Biochemist: The target is [ribosomal protein bS18]-alanine N-acetyltransferase from Zetaproteobacteria: MGLNYRSGTIDDIEHVFRLSRLVLDEAWSKNVMLQSLQVGYDLYVCYQETMLAGYVLSQDILLETQIMQVCVHQDVRGMGVGKTLMLMLMQDKQDADELMLEVRSSNALAQGFYAHLGFKQAGVRPNYYSKTKTKPREDAVVMVYSPA

The starting antibody Fv, numbered sequentially along each chain, is: VH: DVQLQESGPSLVKPSQTLSLTCSVTGDSIILHAWSWIRKFPGNRLEYMGYVLILGNTYYNPSLKSRISITRDTSKNQYYLDLNSVTTEDTATYYCANVNGDYWGQGTLVTVSA VL: DIVLTQSPATLSVTPGNSVSLSCRASQSVSNYLHWYQQKSHESPRLLIKYASQSVSGIPSRFSGSGSGTDFTLSINSVETEDFGMYFCQQGVTYYITFGGGTKLEIK

The two are predicted to dock like this:
């Protein structure tokens, strides 16, 4: 099965929104996702045929790239989709001082994934994540990558 | 259309904490980075600090121990707290996004005994 | 700290004439320099971003030039609505600063 990687556009938002609801605990509304692209967020997408396999959403502000969402469809986990999407973003953002993201303190797998890409823990935000049906209120681990 | 409105006290006594609210309509505050800027008598502008989209904050070093900028995404508001004010903190306070596209109208705060 | 020095402090001009406002940085800010206008009793308004990029809704008589440490805001054929304060702002570091301003007033 071929995996097709490209920059995303507003035309991808319906697929992105549906995948976000499947993967994220605190998914944005479709309207907020649409607004993000309208105000200049960058979207990176991967399709397997017509199925959105994954995406990354980021925003550049000042000298920093803030990575807002990283989503991979569960059916293609382990196929390198998340890694390839992150490498695309990291290649495009070589001029940033830092790339930054936040991840639940309990999510050791994601932390390990970002660490393998060269991200390092830079701090903790206490009680950043609100309580959900399945998860308690939780700290965020802040991870950063400094392009050479 | 995005609109910003400052609210809070117009008069604060020395040594107290100045607390201001910026109410945002038209967009969700989670999409932007938000700042507080003040204009002193004599038309000098000072960038006080800002909060980026992921919630990390950066403060003017001259204010570092006194300033806090926070957000409440459920109310679509962000806040300034400035501790231990003196008469030198008398200024017009503005909320704005970091890119400078959106500004509140400003609120004059006087610090006086 | 990056210090932005604006000159002149006050500039008197007859409407219809063109003017240039200077902003000098104490160290390179690359092109991360922006220009704002502030009229009496109004909020600042972004005029030029990234040294020379136009901003939607701003008259074409405003233009910016420069890079590094020396920057210029040009106003071609000043109109009566243009009088007020003009500030440069740098954002090359996380500690954003403004210049001291230039007052543009009627001659």
């Amino acid at each position: 099965m071929g995996l097709n990687y490209r920059s995303g556009t507003i035309d991808d938002i319906e697929h992105v929104f549906r995948l976000s609801r499947l993967v994220l605990d605190e998914a944005w509304s479709k309207n907020v996702m649409l607004q993000s692209l309208q105000v200049g967020y960058d979207l990176y997408v991967c399709y397997q045929e017509t199925m959105l396999a994954g995406y990354v959403l980021s925003q550049d502000i000042l000298l920093e790239t803030q990575i807002m969402q990283v989503c991979v469809h569960q059916d293609v986990r382990g196929m390198g989709v998340g890694k390839t999407l992150m490498l695309m973003l990291m290649q495009d953002k070589q001029d940033a001082d830092e790339l930054m993201l936040e991840v639940r303190s309990s999510n050791a797998l994601a932390q390990g994934f970002y660490a393998h890409l060269g991200f390092k823990q830079a701090g903790v935000r206490p009680n950043y994540y609100s309580k959900t049906k399945t998860k308690p209120r939780e700290d965020a681990v802040v991870m950063v990558y400094s392009p050479a | 259309d995005v609109q910003l409105q400052e609210s809070g006290p117009s008069l604060v006594k020395p040594s107290q904490t100045l607390s201001l609210t910026c109410s945002v309509t038209g967009d969700s505050i989670i999409l932007h980075a938000w700042s507080w800027i003040r204009k002193f008598p004599g038309n000098r502008l000072e960038y006080m600090g800002y909060v980026l989209i992921l919630g990390n904050t950066y403060y003017n070093p001259s204010l570092k121990s006194r300033i806090s900028i926070t957000r409440d995404t459920s109310k679509n508001q962000y806040y300034l707290d400035l501790n231990s004010v003196t008469t030198e903190d008398t200024a017009t306070y503005y909320c704005a996004n970091v890119n400078g596209d959106y500004w509140g109208q400003g609120t004059l705060v006087t610090v006086s005994a | 700290d990056i210090v932005l020095t604006q000159s002149p402090a006050t500039l008197s001009v007859t409407p219809g004439n063109s003017v240039s406002l200077s902003c000098r940085a104490s160290q390179s800010v690359s092109n991360y320099l922006h220009w704002y206008q502030q009229k009496s009793h109004e909020s600042p308004r972004l005029l030029i971003k990234y040294a020379s990029q136009s901003v939607s809704g701003i008259p074409s008589r405003f233009s910016g030039s420069g890079s590094g440490t020396d920057f210029t805001l040009s106003i071609n054929s000043v109109e009566t609505e243009d009088f007020g304060m003009y500030f440069c702002q740098q954002g090359v570091t996380y500690y954003i600063t403004f210049g001291g301003g230039t007052k543009l007033e009627i001659k």

Structural biologist: The structures and binding effects, however plausible, are computed rather than measured.

Biochemist: In the first trial, does heavy-chain N99Q/light-chain V92N weaken or strengthen the association?

Structural biologist: It is predicted to strengthen it, and becomes the working design. In CDR-H3, the longer glutamine rests against target I61, which asparagine only grazed. Light-chain position 92 just brushes target L63 either way. The extra reach may help, but neither mutation is tested alone.

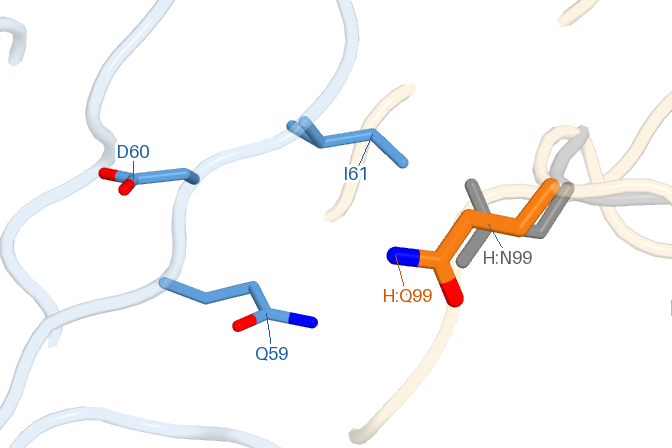
Heavy-chain N99Q near target Q59, D60 and I61, with the old side chain gray, the new one orange and target residues blue. These views use one predicted model apiece and draw its polar contacts as dashes; the discussion ignores those that don't recur across predictions.

Biochemist: Does heavy-chain L52Y give better affinity than the working design has?

Structural biologist: No, poorer predicted affinity. This CDR-H2 leucine lies against target I61, E64 and Q66. Tyrosine keeps those contacts, adds target L62 and hydrogen-bonds to the I61 backbone. Other binder residues gain contacts too, but heavy-chain Q99 loses target I61. The contacts don't readily explain the setback.

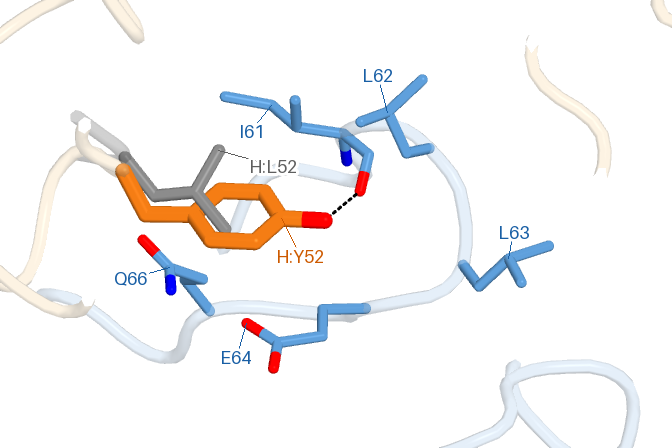
Heavy-chain L52Y with target I61, L62, L63, E64 and Q66.

Biochemist: Suppose I claim heavy-chain L54G/light-chain Y94S is a better binder. Agree or disagree?

Structural biologist: Disagree; it is predicted to bind far worse. Heavy-chain L54 nestles among target Q66, M68, M100 and L101, while light-chain Y94 touches target L63 and hydrogen-bonds to E64. The variant cannot be placed reliably. Shrinking both side chains probably strips away packing, though either could dominate.

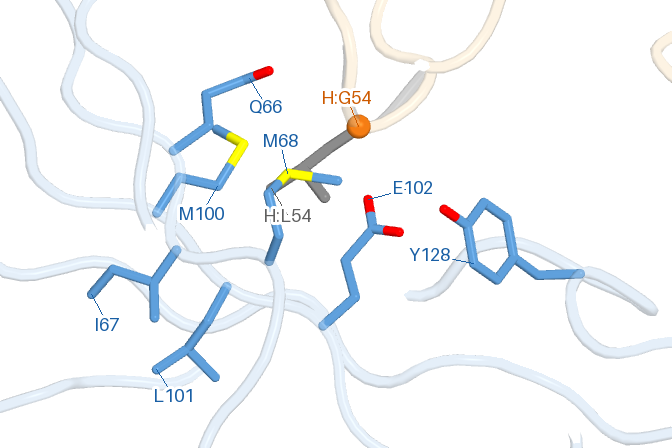
Heavy-chain L54G, overlaid on the earlier pose, with target Q66, I67, M68, M100, L101, E102 and Y128.

Biochemist: What does heavy-chain A33V/light-chain I96T do to the interaction?

Structural biologist: It greatly loosens the modelled interaction. Heavy-chain A33 sits against target I61, and light-chain I96 against target L62; their replacements have no dependable placement. Valine may crowd the first spot, or polar threonine may suit the second poorly.

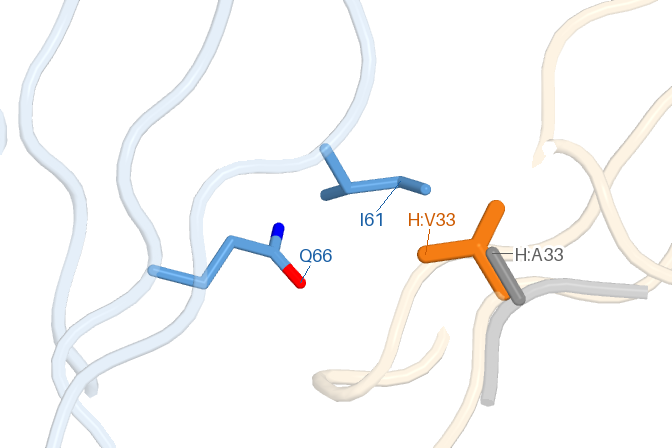
Heavy-chain A33V, overlaid on the earlier pose, with target I61 and Q66.

Biochemist: Does heavy-chain G55H/light-chain T93V weaken or strengthen the association?

Structural biologist: Neither, in the prediction, so the working design stays. Heavy-chain G55 skims target R125, whereas histidine leans on target Y128. Light-chain position 93 stays at the fringe of target L63. The added contact brings no evident gain.

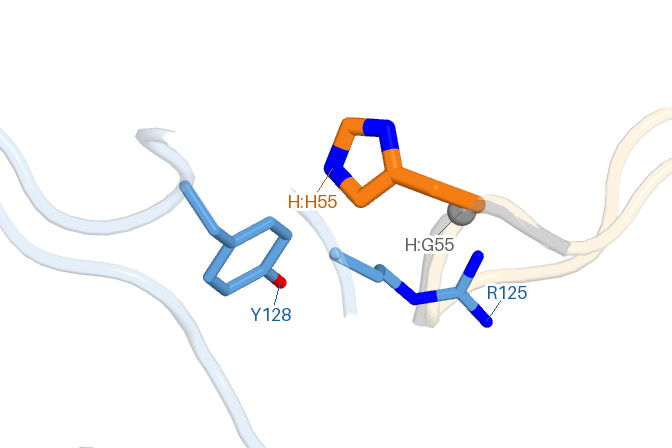
Heavy-chain G55H with target R125 and Y128.

Biochemist: Does heavy-chain A33L/G55A improve on the working design's affinity?

Structural biologist: No, predicted affinity is far poorer. The original alanine meets target I61 and the glycine hardly reaches R125, but the variant's arrangement is uncertain. Since heavy-chain position 55 accommodated histidine, I suspect crowding at 33.

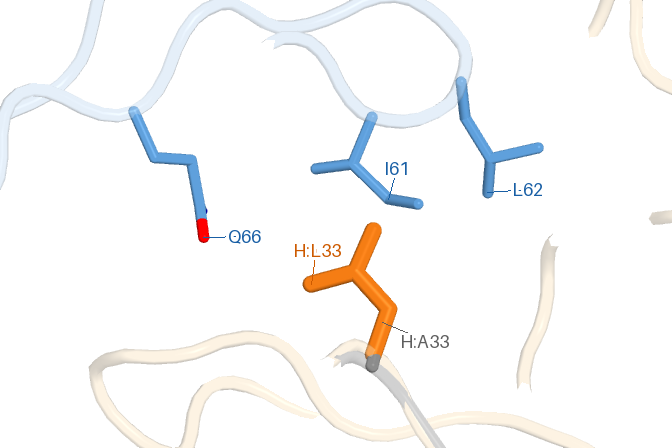
Heavy-chain A33L, overlaid on the earlier pose, with target I61, L62 and Q66.

Biochemist: Claim: heavy-chain L31F/L52N binds better. Do you agree?

Structural biologist: I disagree; it is expected to bind far worse. In CDR-H1, L31 contacts target W28, V32, Q35, S36 and Y41, while heavy-chain L52 covers target I61, E64 and Q66. No trustworthy pose emerges for the variant. The ring could be too bulky, the asparagine too polar, or both.

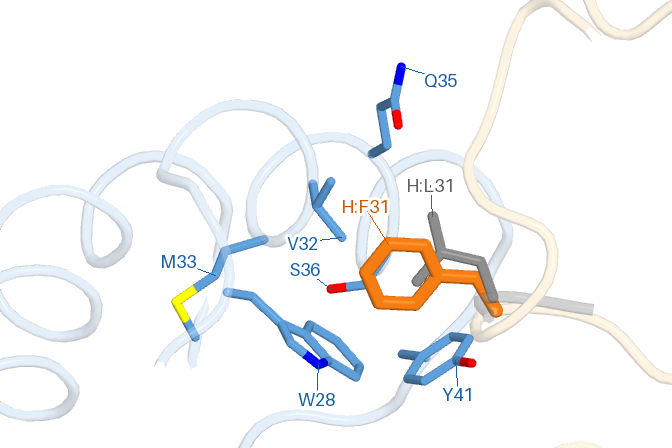
Heavy-chain L31F, overlaid on the earlier pose, with target W28, V32, M33, Q35, S36 and Y41.

Biochemist: Tell me what heavy-chain V98I does to the interaction.

Structural biologist: It loosens it in the model. Both side chains reach target I61 and L62 from CDR-H3, but heavy-chain Q99 loses target I61 and light-chain Y32 loses target L63. The extra carbon may nudge those residues away.

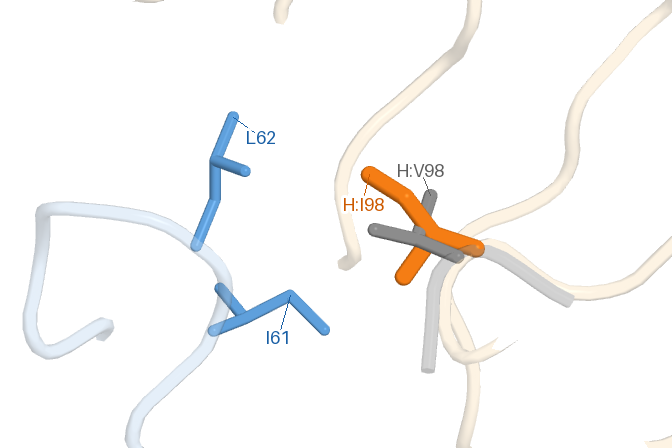
Heavy-chain V98I with target I61 and L62.

Biochemist: Is the association weaker or stronger with heavy-chain S28N/L52A?

Structural biologist: Much weaker, as predicted. The serine only grazes target V32 and Q35, whereas the leucine presses on target I61, E64 and Q66. The new contacts are uncertain, but lost leucine packing seems the likelier cause.

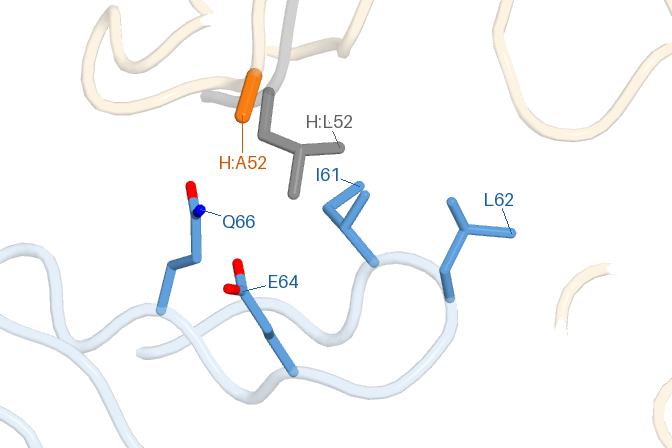
Heavy-chain L52A with target I61, L62, E64 and Q66.

Biochemist: Does heavy-chain L31N/G55I give better affinity?

Structural biologist: No, far poorer computed affinity, with no reliable pose. A polar asparagine may be a poor substitute for leucine against target W28 and V32. Replacing the flexible glycine near target R125 with a branched residue could also contribute.

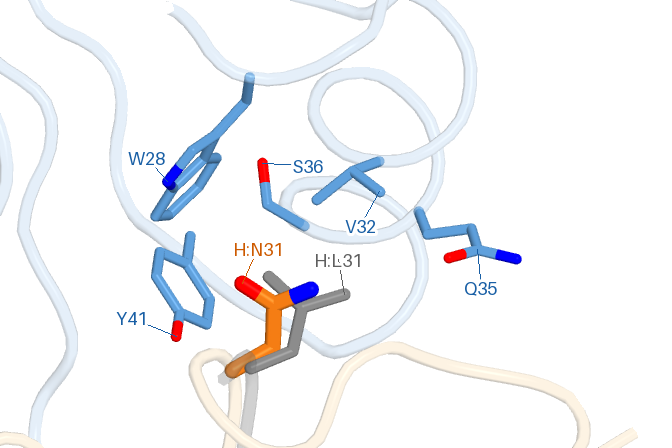
Heavy-chain L31N, overlaid on the earlier pose, with target W28, V32, Q35, S36 and Y41.

Biochemist: Claim: heavy-chain L31I beats the working design. Agree or disagree?

Structural biologist: Agree, it is predicted to bind better, and is carried forward. Isoleucine keeps target W28, Q35, S36 and Y41, including the backbone hydrogen bond to Y41, and trades V32 for V39. Target Q35 also gains packing from heavy-chain D27 and a backbone hydrogen bond from heavy-chain S28. The same hydrophobic bulk, branched differently, seems to seat the loop better along the target helix.

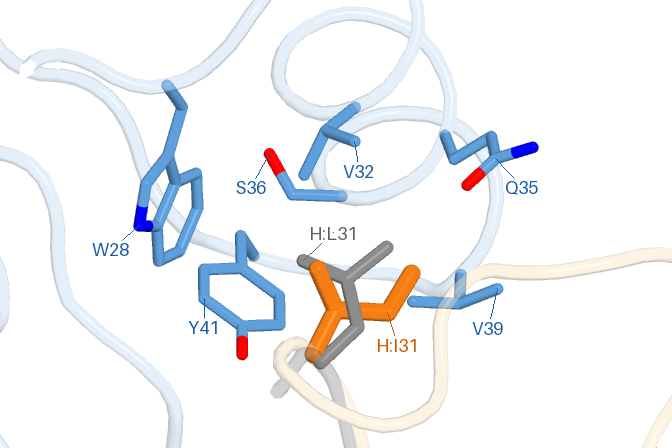
Heavy-chain L31I with target W28, V32, Q35, S36, V39 and Y41.

Biochemist: What does heavy-chain D27A/G55M do?

Structural biologist: Nothing notable; the predicted interaction holds, and the pair is not kept. Alanine nearly lets go of target Q35, while methionine reaches target Y128. Heavy-chain L54 switches a backbone hydrogen bond from target Y128 to R125, and light-chain Y32 loses target L63. Gains and losses may cancel.

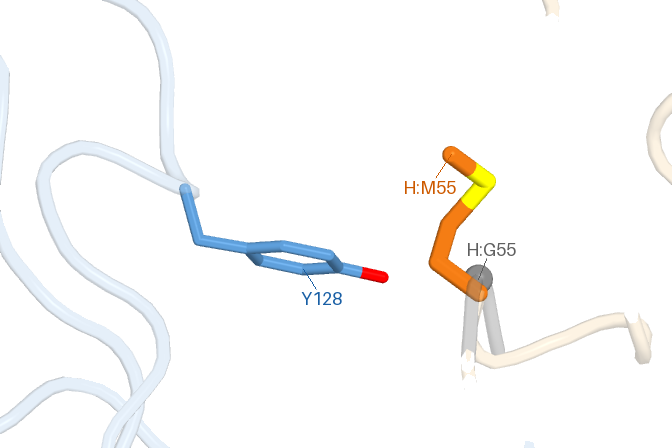
Heavy-chain G55M with target Y128.

Biochemist: On the current working design, does heavy-chain V98I weaken or strengthen the association?

Structural biologist: It again weakens it in the prediction. Its own contacts with target I61 and L62 persist, but heavy-chain Q99 and light-chain Y32 lose theirs as before, and heavy-chain D27 leaves target Q35. The repetition suggests little spare room here.

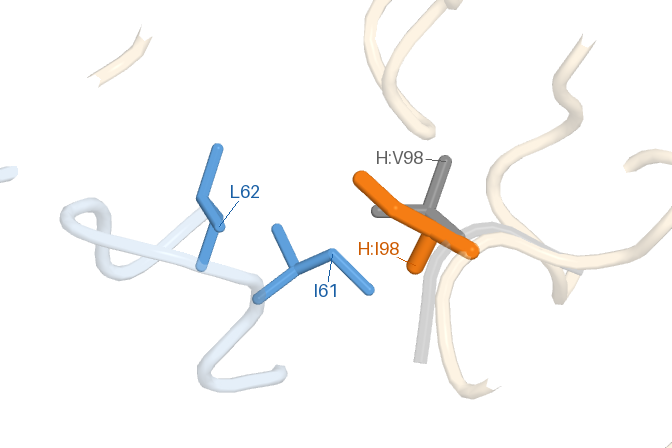
Heavy-chain V98I beside target I61 and L62.

Biochemist: Does heavy-chain N56E give better affinity?

Structural biologist: No, much poorer predicted affinity. Asparagine hydrogen-bonds to target Q66. Glutamate instead touches target M100 and forms a salt bridge with R125, but brings its negative charge close to target E64. Repulsion and the lost hydrogen bond probably outweigh the salt bridge.

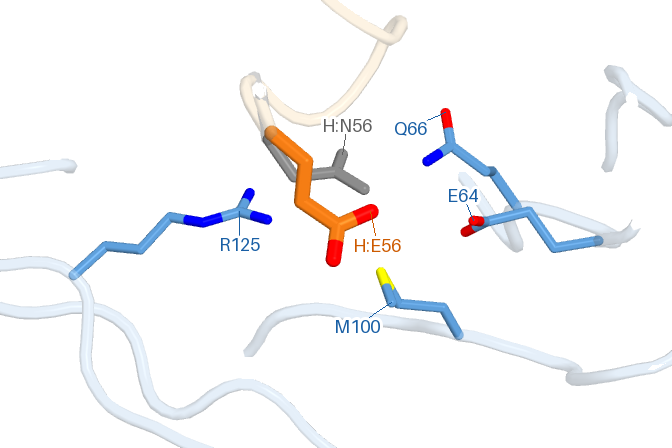
Heavy-chain N56E with target E64, Q66, M100 and R125.

Biochemist: Claim: heavy-chain D27Q/L54A is a better binder. Your view?

Structural biologist: Disagree; modelled binding is far worse. Glutamine still contacts target Q35. Alanine keeps a backbone hydrogen bond to target Y128, but loses the one to Q66 and leucine's packing against Q66, M68, M100, L101 and E102. Heavy-chain N56 and Q99 lose contacts too. Shortening the leucine is the likelier cause, though it isn't isolated.

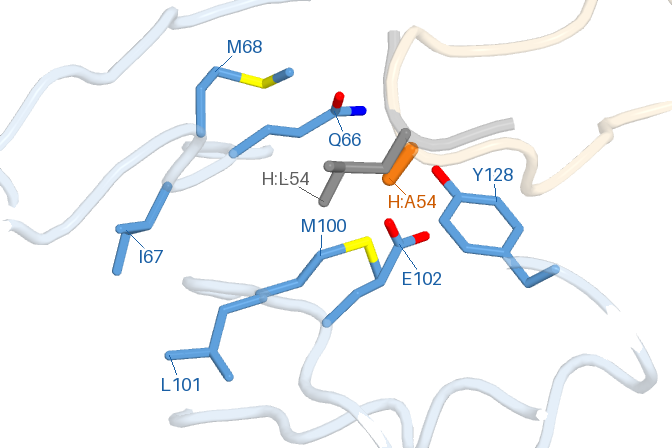
Heavy-chain L54A with target Q66, I67, M68, M100, L101, E102 and Y128.

Biochemist: Say what heavy-chain I53P/light-chain N92A does to the interaction.

Structural biologist: It tightens the predicted interaction, and both mutations join the working design. Proline keeps target M68 but gives up Q59 and a backbone hydrogen bond to Q66. Light-chain position 92 still only brushes target L63. Other contacts disappear too, including the hydrogen bond from light-chain Y94 to target E64, so contacts don't explain the gain. Proline might stiffen CDR-H2 favorably, but either mutation could be responsible.

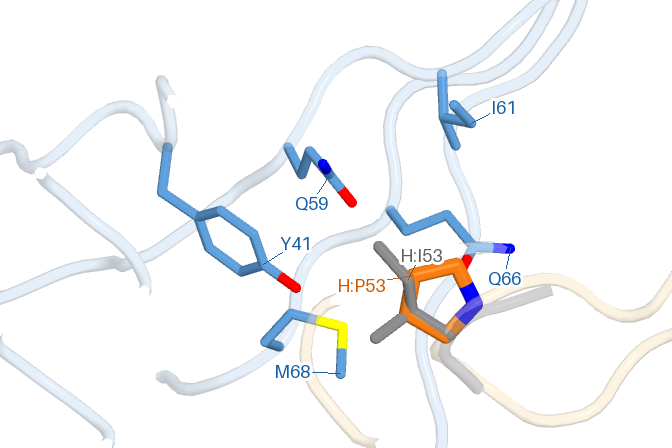
Heavy-chain I53P with target Y41, Q59, I61, Q66 and M68.

Biochemist: Does heavy-chain L52V weaken or strengthen the association?

Structural biologist: It is predicted to weaken it, so leucine stays. Valine retains target Q66 but loses I61, presumably for lack of reach. Heavy-chain P53 picks up that contact, apparently without compensating.

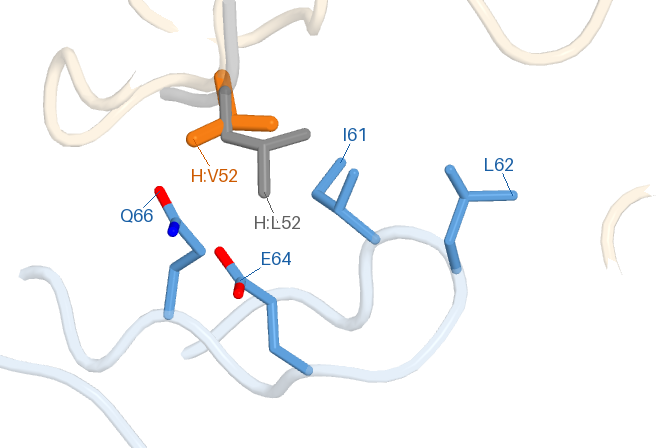
Heavy-chain L52V with target I61, L62, E64 and Q66.

Biochemist: Which design is best overall?

Structural biologist: The one carrying heavy-chain L31I/I53P/N99Q and light-chain V92A relative to the start. It has a confidently modelled interface and is predicted to bind far better than the starting design: VH: DVQLQESGPSLVKPSQTLSLTCSVTGDSIIIHAWSWIRKFPGNRLEYMGYVLPLGNTYYNPSLKSRISITRDTSKNQYYLDLNSVTTEDTATYYCANVQGDYWGQGTLVTVSA VL: DIVLTQSPATLSVTPGNSVSLSCRASQSVSNYLHWYQQKSHESPRLLIKYASQSVSGIPSRFSGSGSGTDFTLSINSVETEDFGMYFCQQGATYYITFGGGTKLEIK

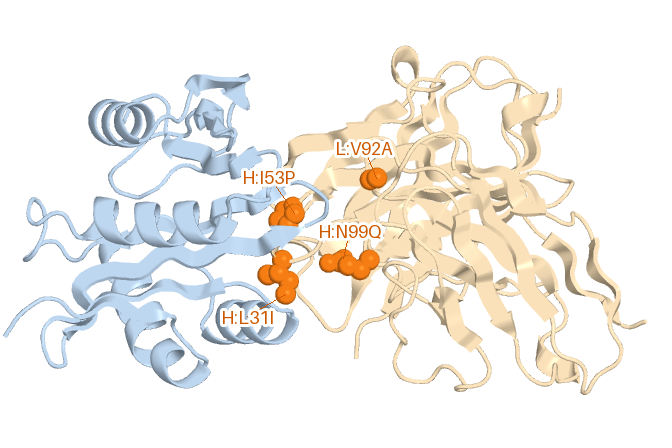
The final complex, with the target pale blue, the binder pale orange and side chains that differ from the start as orange spheres.

Biochemist: So what does this target want from a binder?

Structural biologist: The predictions favor closely fitted hydrophobic side chains in three areas. Heavy-chain I31 suits the surface around target W28, V39 and Y41. Heavy-chain L54 covers target M68, M100 and L101, with heavy-chain P53 alongside. Target I61 and L62 take heavy-chain A33, Y50, L52 and V98 and light-chain I96, joined by the longer amide of heavy-chain Q99. Around target E64 and Q66, they favor neutral hydrogen-bonding partners such as heavy-chain N56 and Y58.

On the heavy chain, they argue against negative charge at 56, isoleucine at 98, and either tyrosine or valine at 52. Less directly, paired mutations warn against enlarging 33, shrinking 54, or making 31 aromatic or polar. Extra contact from 55 brings no clear predicted benefit, so fit appears to matter more than simply touching more of the target.